Interviewer: The target is a Nif11 domain-containing protein from Lentisphaerota, possibly just one domain of it.

Target sequence: MSAEIARAFCVRMMTDEDFRAALAGVRETAEIDKIMADEKYSFTKDDLNKVVGEVVGHKLEEGELEKLVCGFYEEQMASGNPDACKVVVEWIRNLK

Starting nanobody: EVQLVESGGGLVQAGGSLRLSCVASGIITDDDTMAWYRQPPGNERDWVATIILLFKFYADSVKGRFTVSRDNAKNTLYLQMNSLEPEDTATYYCWDKDRDIWGQGTLVTVSS

The two are predicted to dock like this:
Amino acid sequence: MSAEIARAFCVRMMTDEDFRAALAGVRETAEIDKIMADEKYSFTKDDLNKVVGEVVGHKLEEGELEKLVCGFYEEQMASGNPDACKVVVEWIRNLK
Amino acid sequence: EVQLVESGGGLVQAGGSLRLSCVASGIITDDDTMAWYRQPPGNERDWVATIILLFKFYADSVKGRFTVSRDNAKNTLYLQMNSLEPEDTATYYCWDKDRDIWGQGTLVTVSS
Repeated sequence: MSAEIARAFCVRMMTDEDFRAALAGVRETAEIDKIMADEKYSFTKDDLNKVVGEVVGHKLEEGELEKLVCGFYEEQMASGNPDACKVVVEWIRNLK
Repeated sequence: EVQLVESGGGLVQAGGSLRLSCVASGIITDDDTMAWYRQPPGNERDWVATIILLFKFYADSVKGRFTVSRDNAKNTLYLQMNSLEPEDTATYYCWDKDRDIWGQGTLVTVSS
């Protein structure tokens, strides 16, 4: 249920360049919360851990999700915001 | 049936580089999730890197040193390994996640 929503989010991140760009431009967690609410994405940190693990083919260990997210942002973005990873990691840490 | 054959392993000194290849006998596309794993002597098989579409994911221990890539025209997955350390010594395996098939492995030995 919420895992299926988390999967849709991950697929969208991989397939929708405009969606990726919107998330790459955030400067605070409230901006992410607004995007998730507008798009109707609601899921837990556990949901995200499970889905990202399925995507990469590897069960995630403690702290690994945050590191993979930072790597994704650093490789996929030509962003002028060097702190984009920090904002997304903080948002992940606040997920229920 | 698709088969995977790894090559490019060998003996290299610490600090050196190697490029591994994994040739598929069938057509692979960007939609295929492909991965590299490694098995150090006497240890469990560990995840190294995954590629899906244009997205690349790495184990923390290899990030910044290893690069996964693929050439779909050649049905080949690559692993570029730079700044090799003795701890990278292992048999490296290519995995096609969607088909659940593995190659036979290629041995990498890194000496100090």

What is the site like?

Designer: It is mostly helical, with hydrophobic Met14, Val56, Leu68 and Phe72, several charged residues, and a loop at Gly57 and His58. Each chain is numbered sequentially, without antibody numbering. All structures and binding outcomes here are computed predictions rather than measurements.

Interviewer: The first trial puts Ile52Glu and Leu53Phe into the nanobody's CDR2. What happens?

Designer: Both original residues graze the target's Met14, and Ile52 also brushes Val55. The pair scores far below the starting design, with no reliable pose. A charge beside hydrophobic groups may be costly, but the added ring could also be responsible.

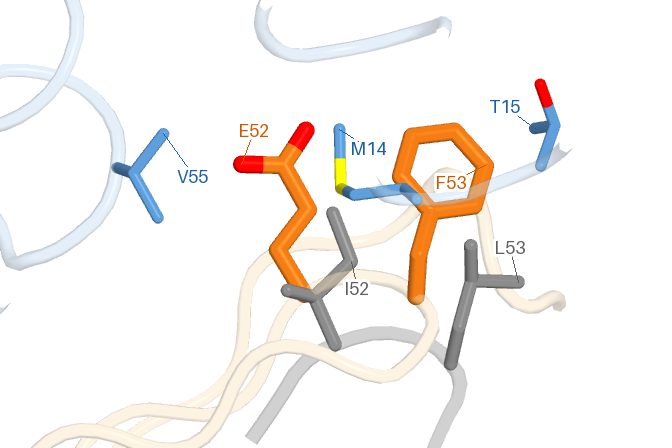
Ile52Glu and Leu53Phe near target Met14, Thr15 and Val55, with old side chains gray, new ones orange and target residues blue. Here and below, any dashes link polar atoms that lie close in one sampled model; the discussion ignores those that don't recur across predictions.

Interviewer: What about Phe55Tyr with Lys97Asn?

Designer: Phe55, in CDR2, rests against the target's Met14, Arg20, Phe72 and Gln76. Lys97, in CDR3, hydrogen-bonds to the target's Glu54 backbone and lies against Gly57. The substitutions are predicted to weaken binding greatly, leaving the pose uncertain. Either burying a hydroxyl or shortening the lysine's reach could explain it.

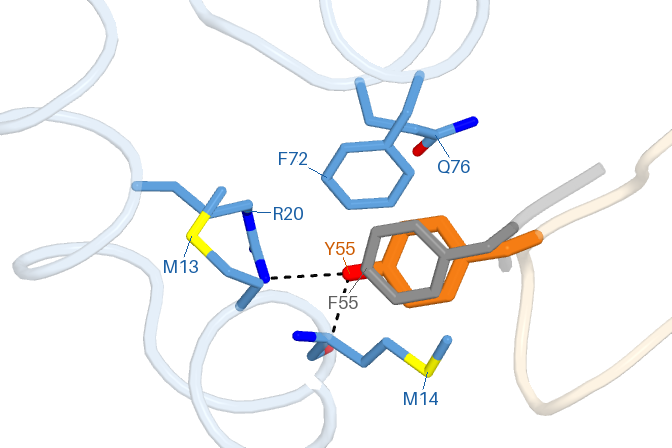
Phe55Tyr with target Met13, Met14, Arg20, Phe72 and Gln76.

Interviewer: And Lys97Phe alone?

Designer: This replaces the same partner of target Glu54 and Gly57. It comes out far behind in the prediction, without a dependable pose. Phenylalanine has no side-chain donor or positive charge, so lysine's polar tip probably matters.

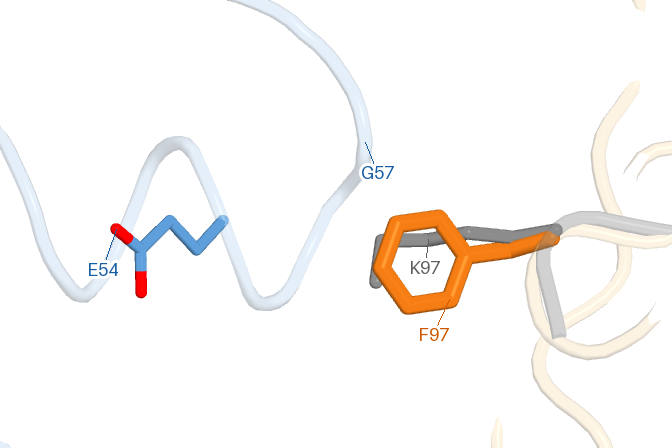
Lys97Phe laid onto the earlier design's pose, beside target Glu54 and Gly57.

Interviewer: How does Leu53Tyr fare?

Designer: Leu53 only skims the target's Met14. The variant scores below the starting design and has no trustworthy pose. So light a contact explains little, though a ring might disturb CDR2's shape.

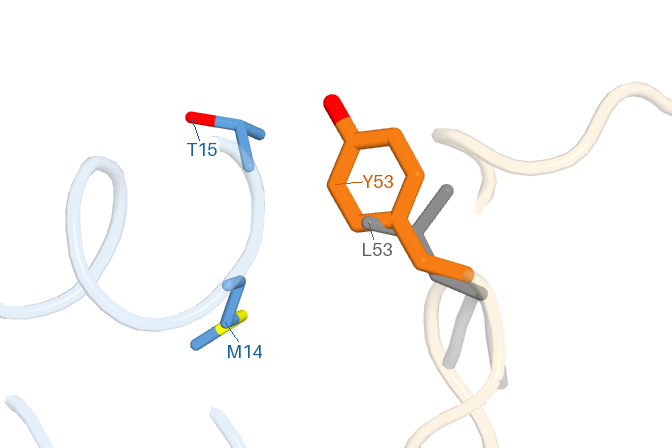
Leu53Tyr near target Met14 and Thr15.

Interviewer: What do Lys56Gln and Phe57Ile do in CDR2?

Designer: Lys56 brushes the target's Glu75 and Gln76, while Phe57 sits against Val56, Leu68 and Phe72. Predicted binding weakens sharply, and the placement is unclear. Isoleucine may underfill that hydrophobic patch, although losing a positive charge near Glu75 could contribute.

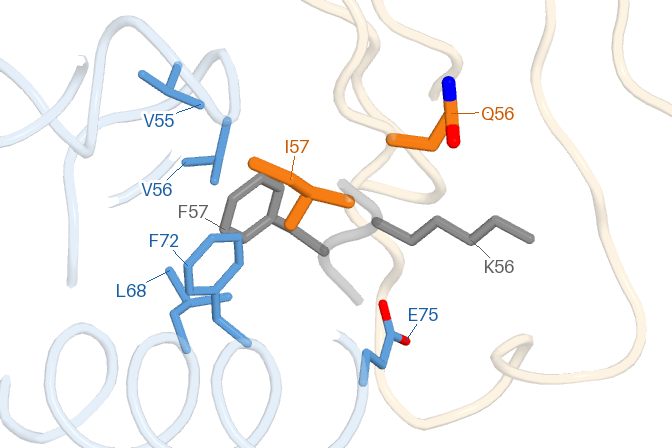
Phe57Ile and Lys56Gln with target Val55, Val56, Leu68, Phe72 and Glu75.

Interviewer: Next, Ile52Val with Tyr58Arg?

Designer: Ile52 lightly touches the target's Met14 and Val55, and Tyr58, also in CDR2, grazes Leu68 and Glu75. The pair scores above the starting design and becomes the current lead. Val52 keeps the light contacts, Arg58 forms a salt bridge with Glu75, and the binder's Phe57 stops packing against Leu68. The charge pairing or the smaller residue at 52 could be helping.

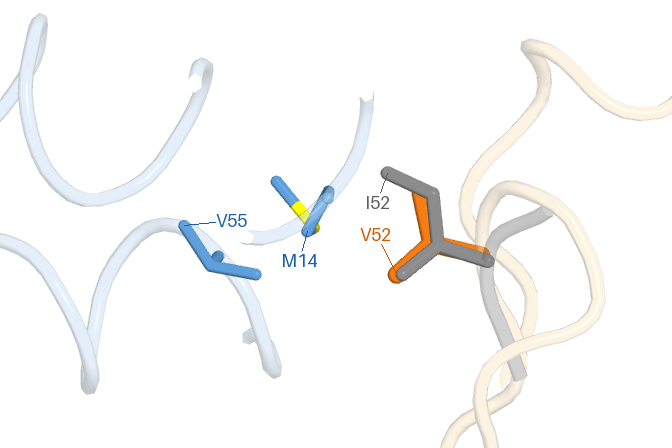
Ile52Val beside target Met14 and Val55.

Interviewer: With those carried forward, what about Lys97Ser and Asp100Gln in CDR3?

Designer: Lys97 hydrogen-bonds to the target's Glu54 backbone and lies against Glu54 and Gly57, while Asp100 has no consistent contact. The variant falls far behind the current lead in the prediction, with no settled pose. Serine is probably too short to replace lysine, consistent with the other substitutions there, though Asp100Gln may share the cost.

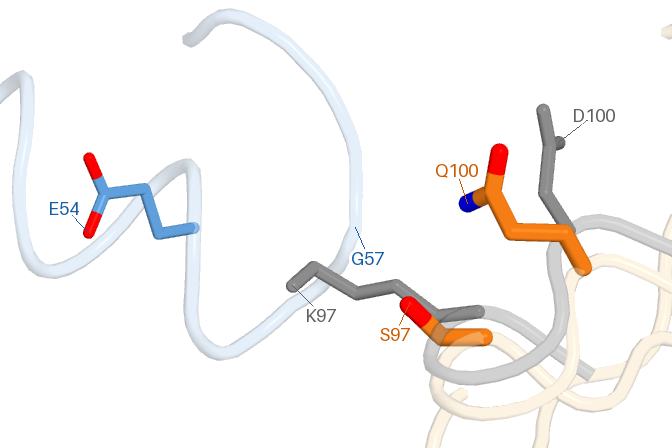
Lys97Ser and Asp100Gln with target Glu54 and Gly57.

Interviewer: And Leu54Gln in CDR2?

Designer: Leu54 just reaches the target's Gln76. The substitution is predicted to strengthen binding and joins the current lead. Gln54 brushes Arg20 instead. A polar amide may suit this polar edge better than leucine, though no firm new contact appears.

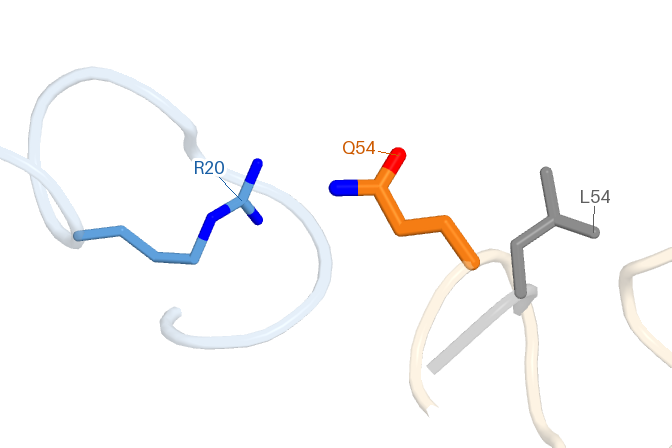
Leu54Gln near target Arg20.

Interviewer: What happens with Arg58Tyr and Arg99His?

Designer: Arg58 holds the salt bridge to target Glu75, and Arg99, in CDR3, has no lasting contact. The pair comes out ahead in the prediction and becomes the current lead. The restored Tyr58 only grazes Leu68 and Glu75, His99 makes no steady contact, and framework Lys63 loses its salt bridge to target Glu74. However, the binder's Val52 and Phe57 now both pack against Met14. That packing may outweigh the lost bridges, but neither substitution can be credited alone.

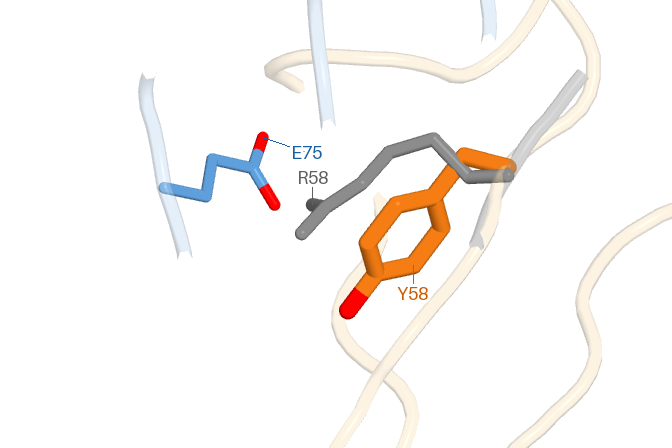
Arg58Tyr beside target Glu75.

Interviewer: How about Phe57Trp?

Designer: Phe57 now nestles among the target's Met14, Val56, Leu68 and Phe72. Tryptophan scores far below the current lead and yields no credible pose. Since the isoleucine variant also scores poorly, the patch probably calls for phenylalanine's particular size and shape.

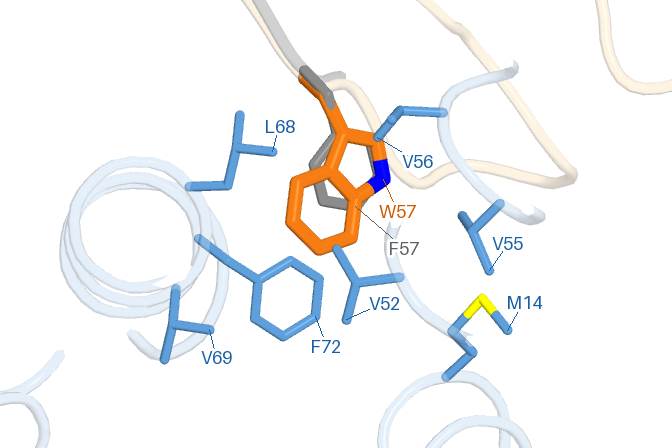
Phe57Trp among target Met14, Val52, Val55, Val56, Leu68, Val69 and Phe72.

Interviewer: And Asp32Asn with Val52Ile?

Designer: Asp32, in CDR1, has no regular target contact, while Val52 presses on the target's Met14. Together they are predicted to weaken binding. Asn32 also lacks steady contact and Ile52 still meets Met14, but the binder's Phe57 no longer does. Isoleucine's extra carbon may hinder that shared packing, though Asp32Asn cannot be ruled out.

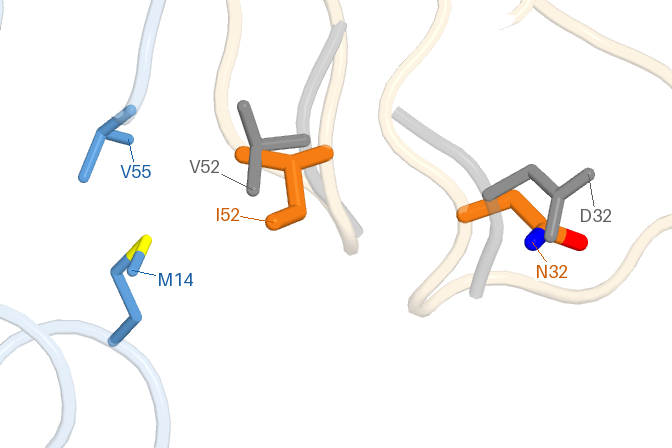
Val52Ile and Asp32Asn with target Met14 and Val55.

Interviewer: What of Leu53Tyr with Phe57Tyr?

Designer: Leu53 skims the target's Met14, and Phe57 covers Met14, Val56, Leu68 and Phe72. The variant scores far below the current lead, with its pose unresolved. Leu53Tyr is already unfavorable alone in the starting design, and a hydroxyl at 57 may lack a partner among those hydrophobic residues.

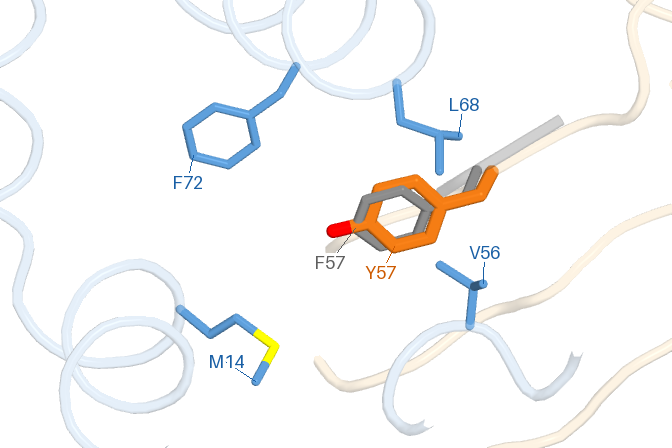
Phe57Tyr with target Met14, Val56, Leu68 and Phe72.

Interviewer: What does Thr50Leu do?

Designer: Thr50, in CDR2, lies against the target's Val56 and hydrogen-bonds to its backbone. Leucine comes out far behind in the prediction, with no convincing placement. It lacks the hydroxyl and adds bulk, so it probably both loses the bond and crowds Val56.

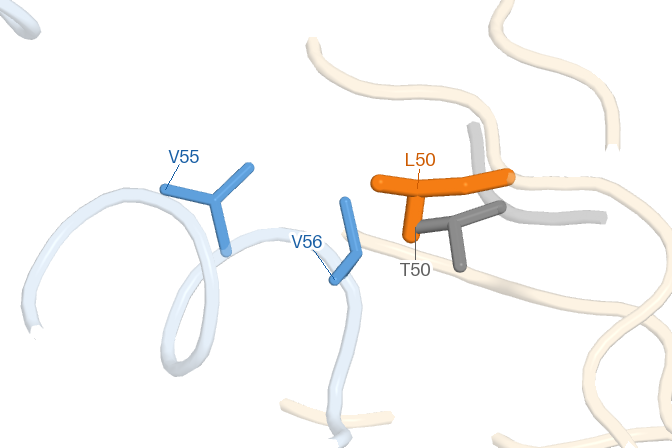
Thr50Leu beside target Val55 and Val56.

Interviewer: And Phe55Trp with Tyr58Phe?

Designer: Phe55 contacts the target's Met14, Arg20, Phe72 and Gln76, while Tyr58 brushes Leu68 and Glu75. The pair is predicted to weaken binding substantially. Trp55 keeps those partners and even adds a hydrogen bond to the Met14 backbone, while Phe58 grazes only Leu68. The contacts do not readily explain the drop, so an added bond is no guarantee of a better prediction.

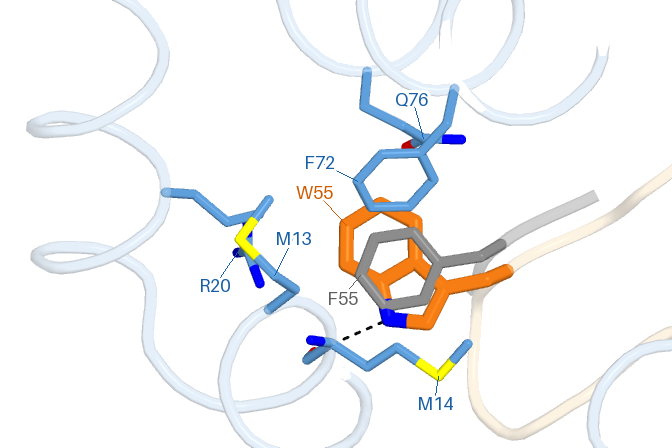
Phe55Trp with target Met13, Met14, Arg20, Phe72 and Gln76.

Interviewer: What about Phe55Leu alone?

Designer: It replaces the ring lying against target Met14, Arg20, Phe72 and Gln76. The variant scores far below the current lead, without a reliable pose. Hydrophobicity alone seems insufficient. With the tyrosine and tryptophan variants also behind, the fit of a plain phenyl ring probably matters.

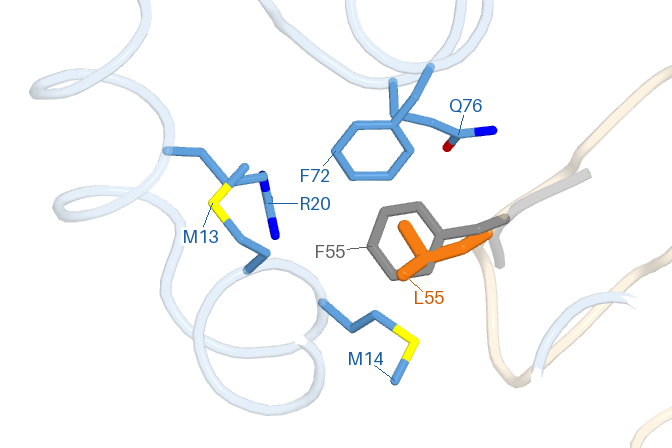
Phe55Leu with target Met13, Met14, Arg20, Phe72 and Gln76.

Interviewer: And Leu53Ile with Phe55Ile?

Designer: Leu53 lightly meets the target's Met14, and Phe55 spans Met14, Arg20, Phe72 and Gln76. This pair lands far behind in the prediction. Ile53 has no steady contact, Ile55 keeps the other partners but misses Arg20, and the binder's Phe57 trades Met14 for target Val55. The smaller, branched residue at 55 may loosen the cluster, though Leu53Ile could contribute.

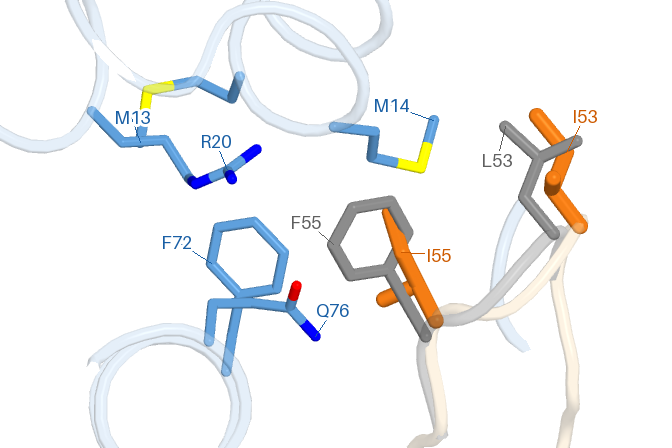
Phe55Ile and Leu53Ile with target Met13, Met14, Arg20, Phe72 and Gln76.

Interviewer: Which design is best overall?

Designer: The one carrying Ile52Val, Leu54Gln and Arg99His, with Tyr58 restored. It scores far above the start, and its interface is confidently predicted.

Final nanobody: EVQLVESGGGLVQAGGSLRLSCVASGIITDDDTMAWYRQPPGNERDWVATIVLQFKFYADSVKGRFTVSRDNAKNTLYLQMNSLEPEDTATYYCWDKDHDIWGQGTLVTVSS

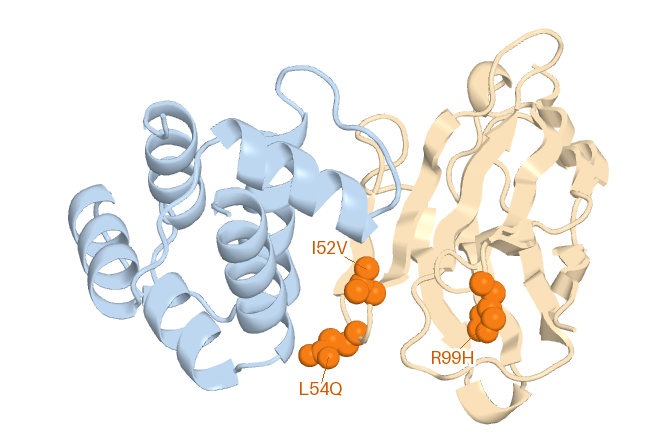
The final complex, with the target pale blue, the binder pale orange and side chains that differ from the start as orange spheres.

Interviewer: So what does this target want from a binder?

Designer: The predictions favor phenylalanine at binder positions 55 and 57, covering the hydrophobic surface around target Met14 and Phe72. Alongside them, they favor small hydrophobic Val52, leucine at 53 and polar Gln54. Thr50 and Lys97 supply hydrogen bonds to the target's Val56 and Glu54 backbone, apparently needing a compact hydroxyl and a long, positive side chain respectively.

The modelled interface also uses binder residues never varied here: Tyr37 bonds to the Gly57 backbone, Trp95 rests on Gly57, Trp47 covers Val56, His58 and Leu68, and Asp60 pairs with Lys67.

The predictions argue against resizing either phenylalanine, placing rings at 53, or removing the donors at 50 and 97. Salt bridges to target Glu74 and Glu75 appear dispensable, while close packing around Met14 accompanies the best predicted binding.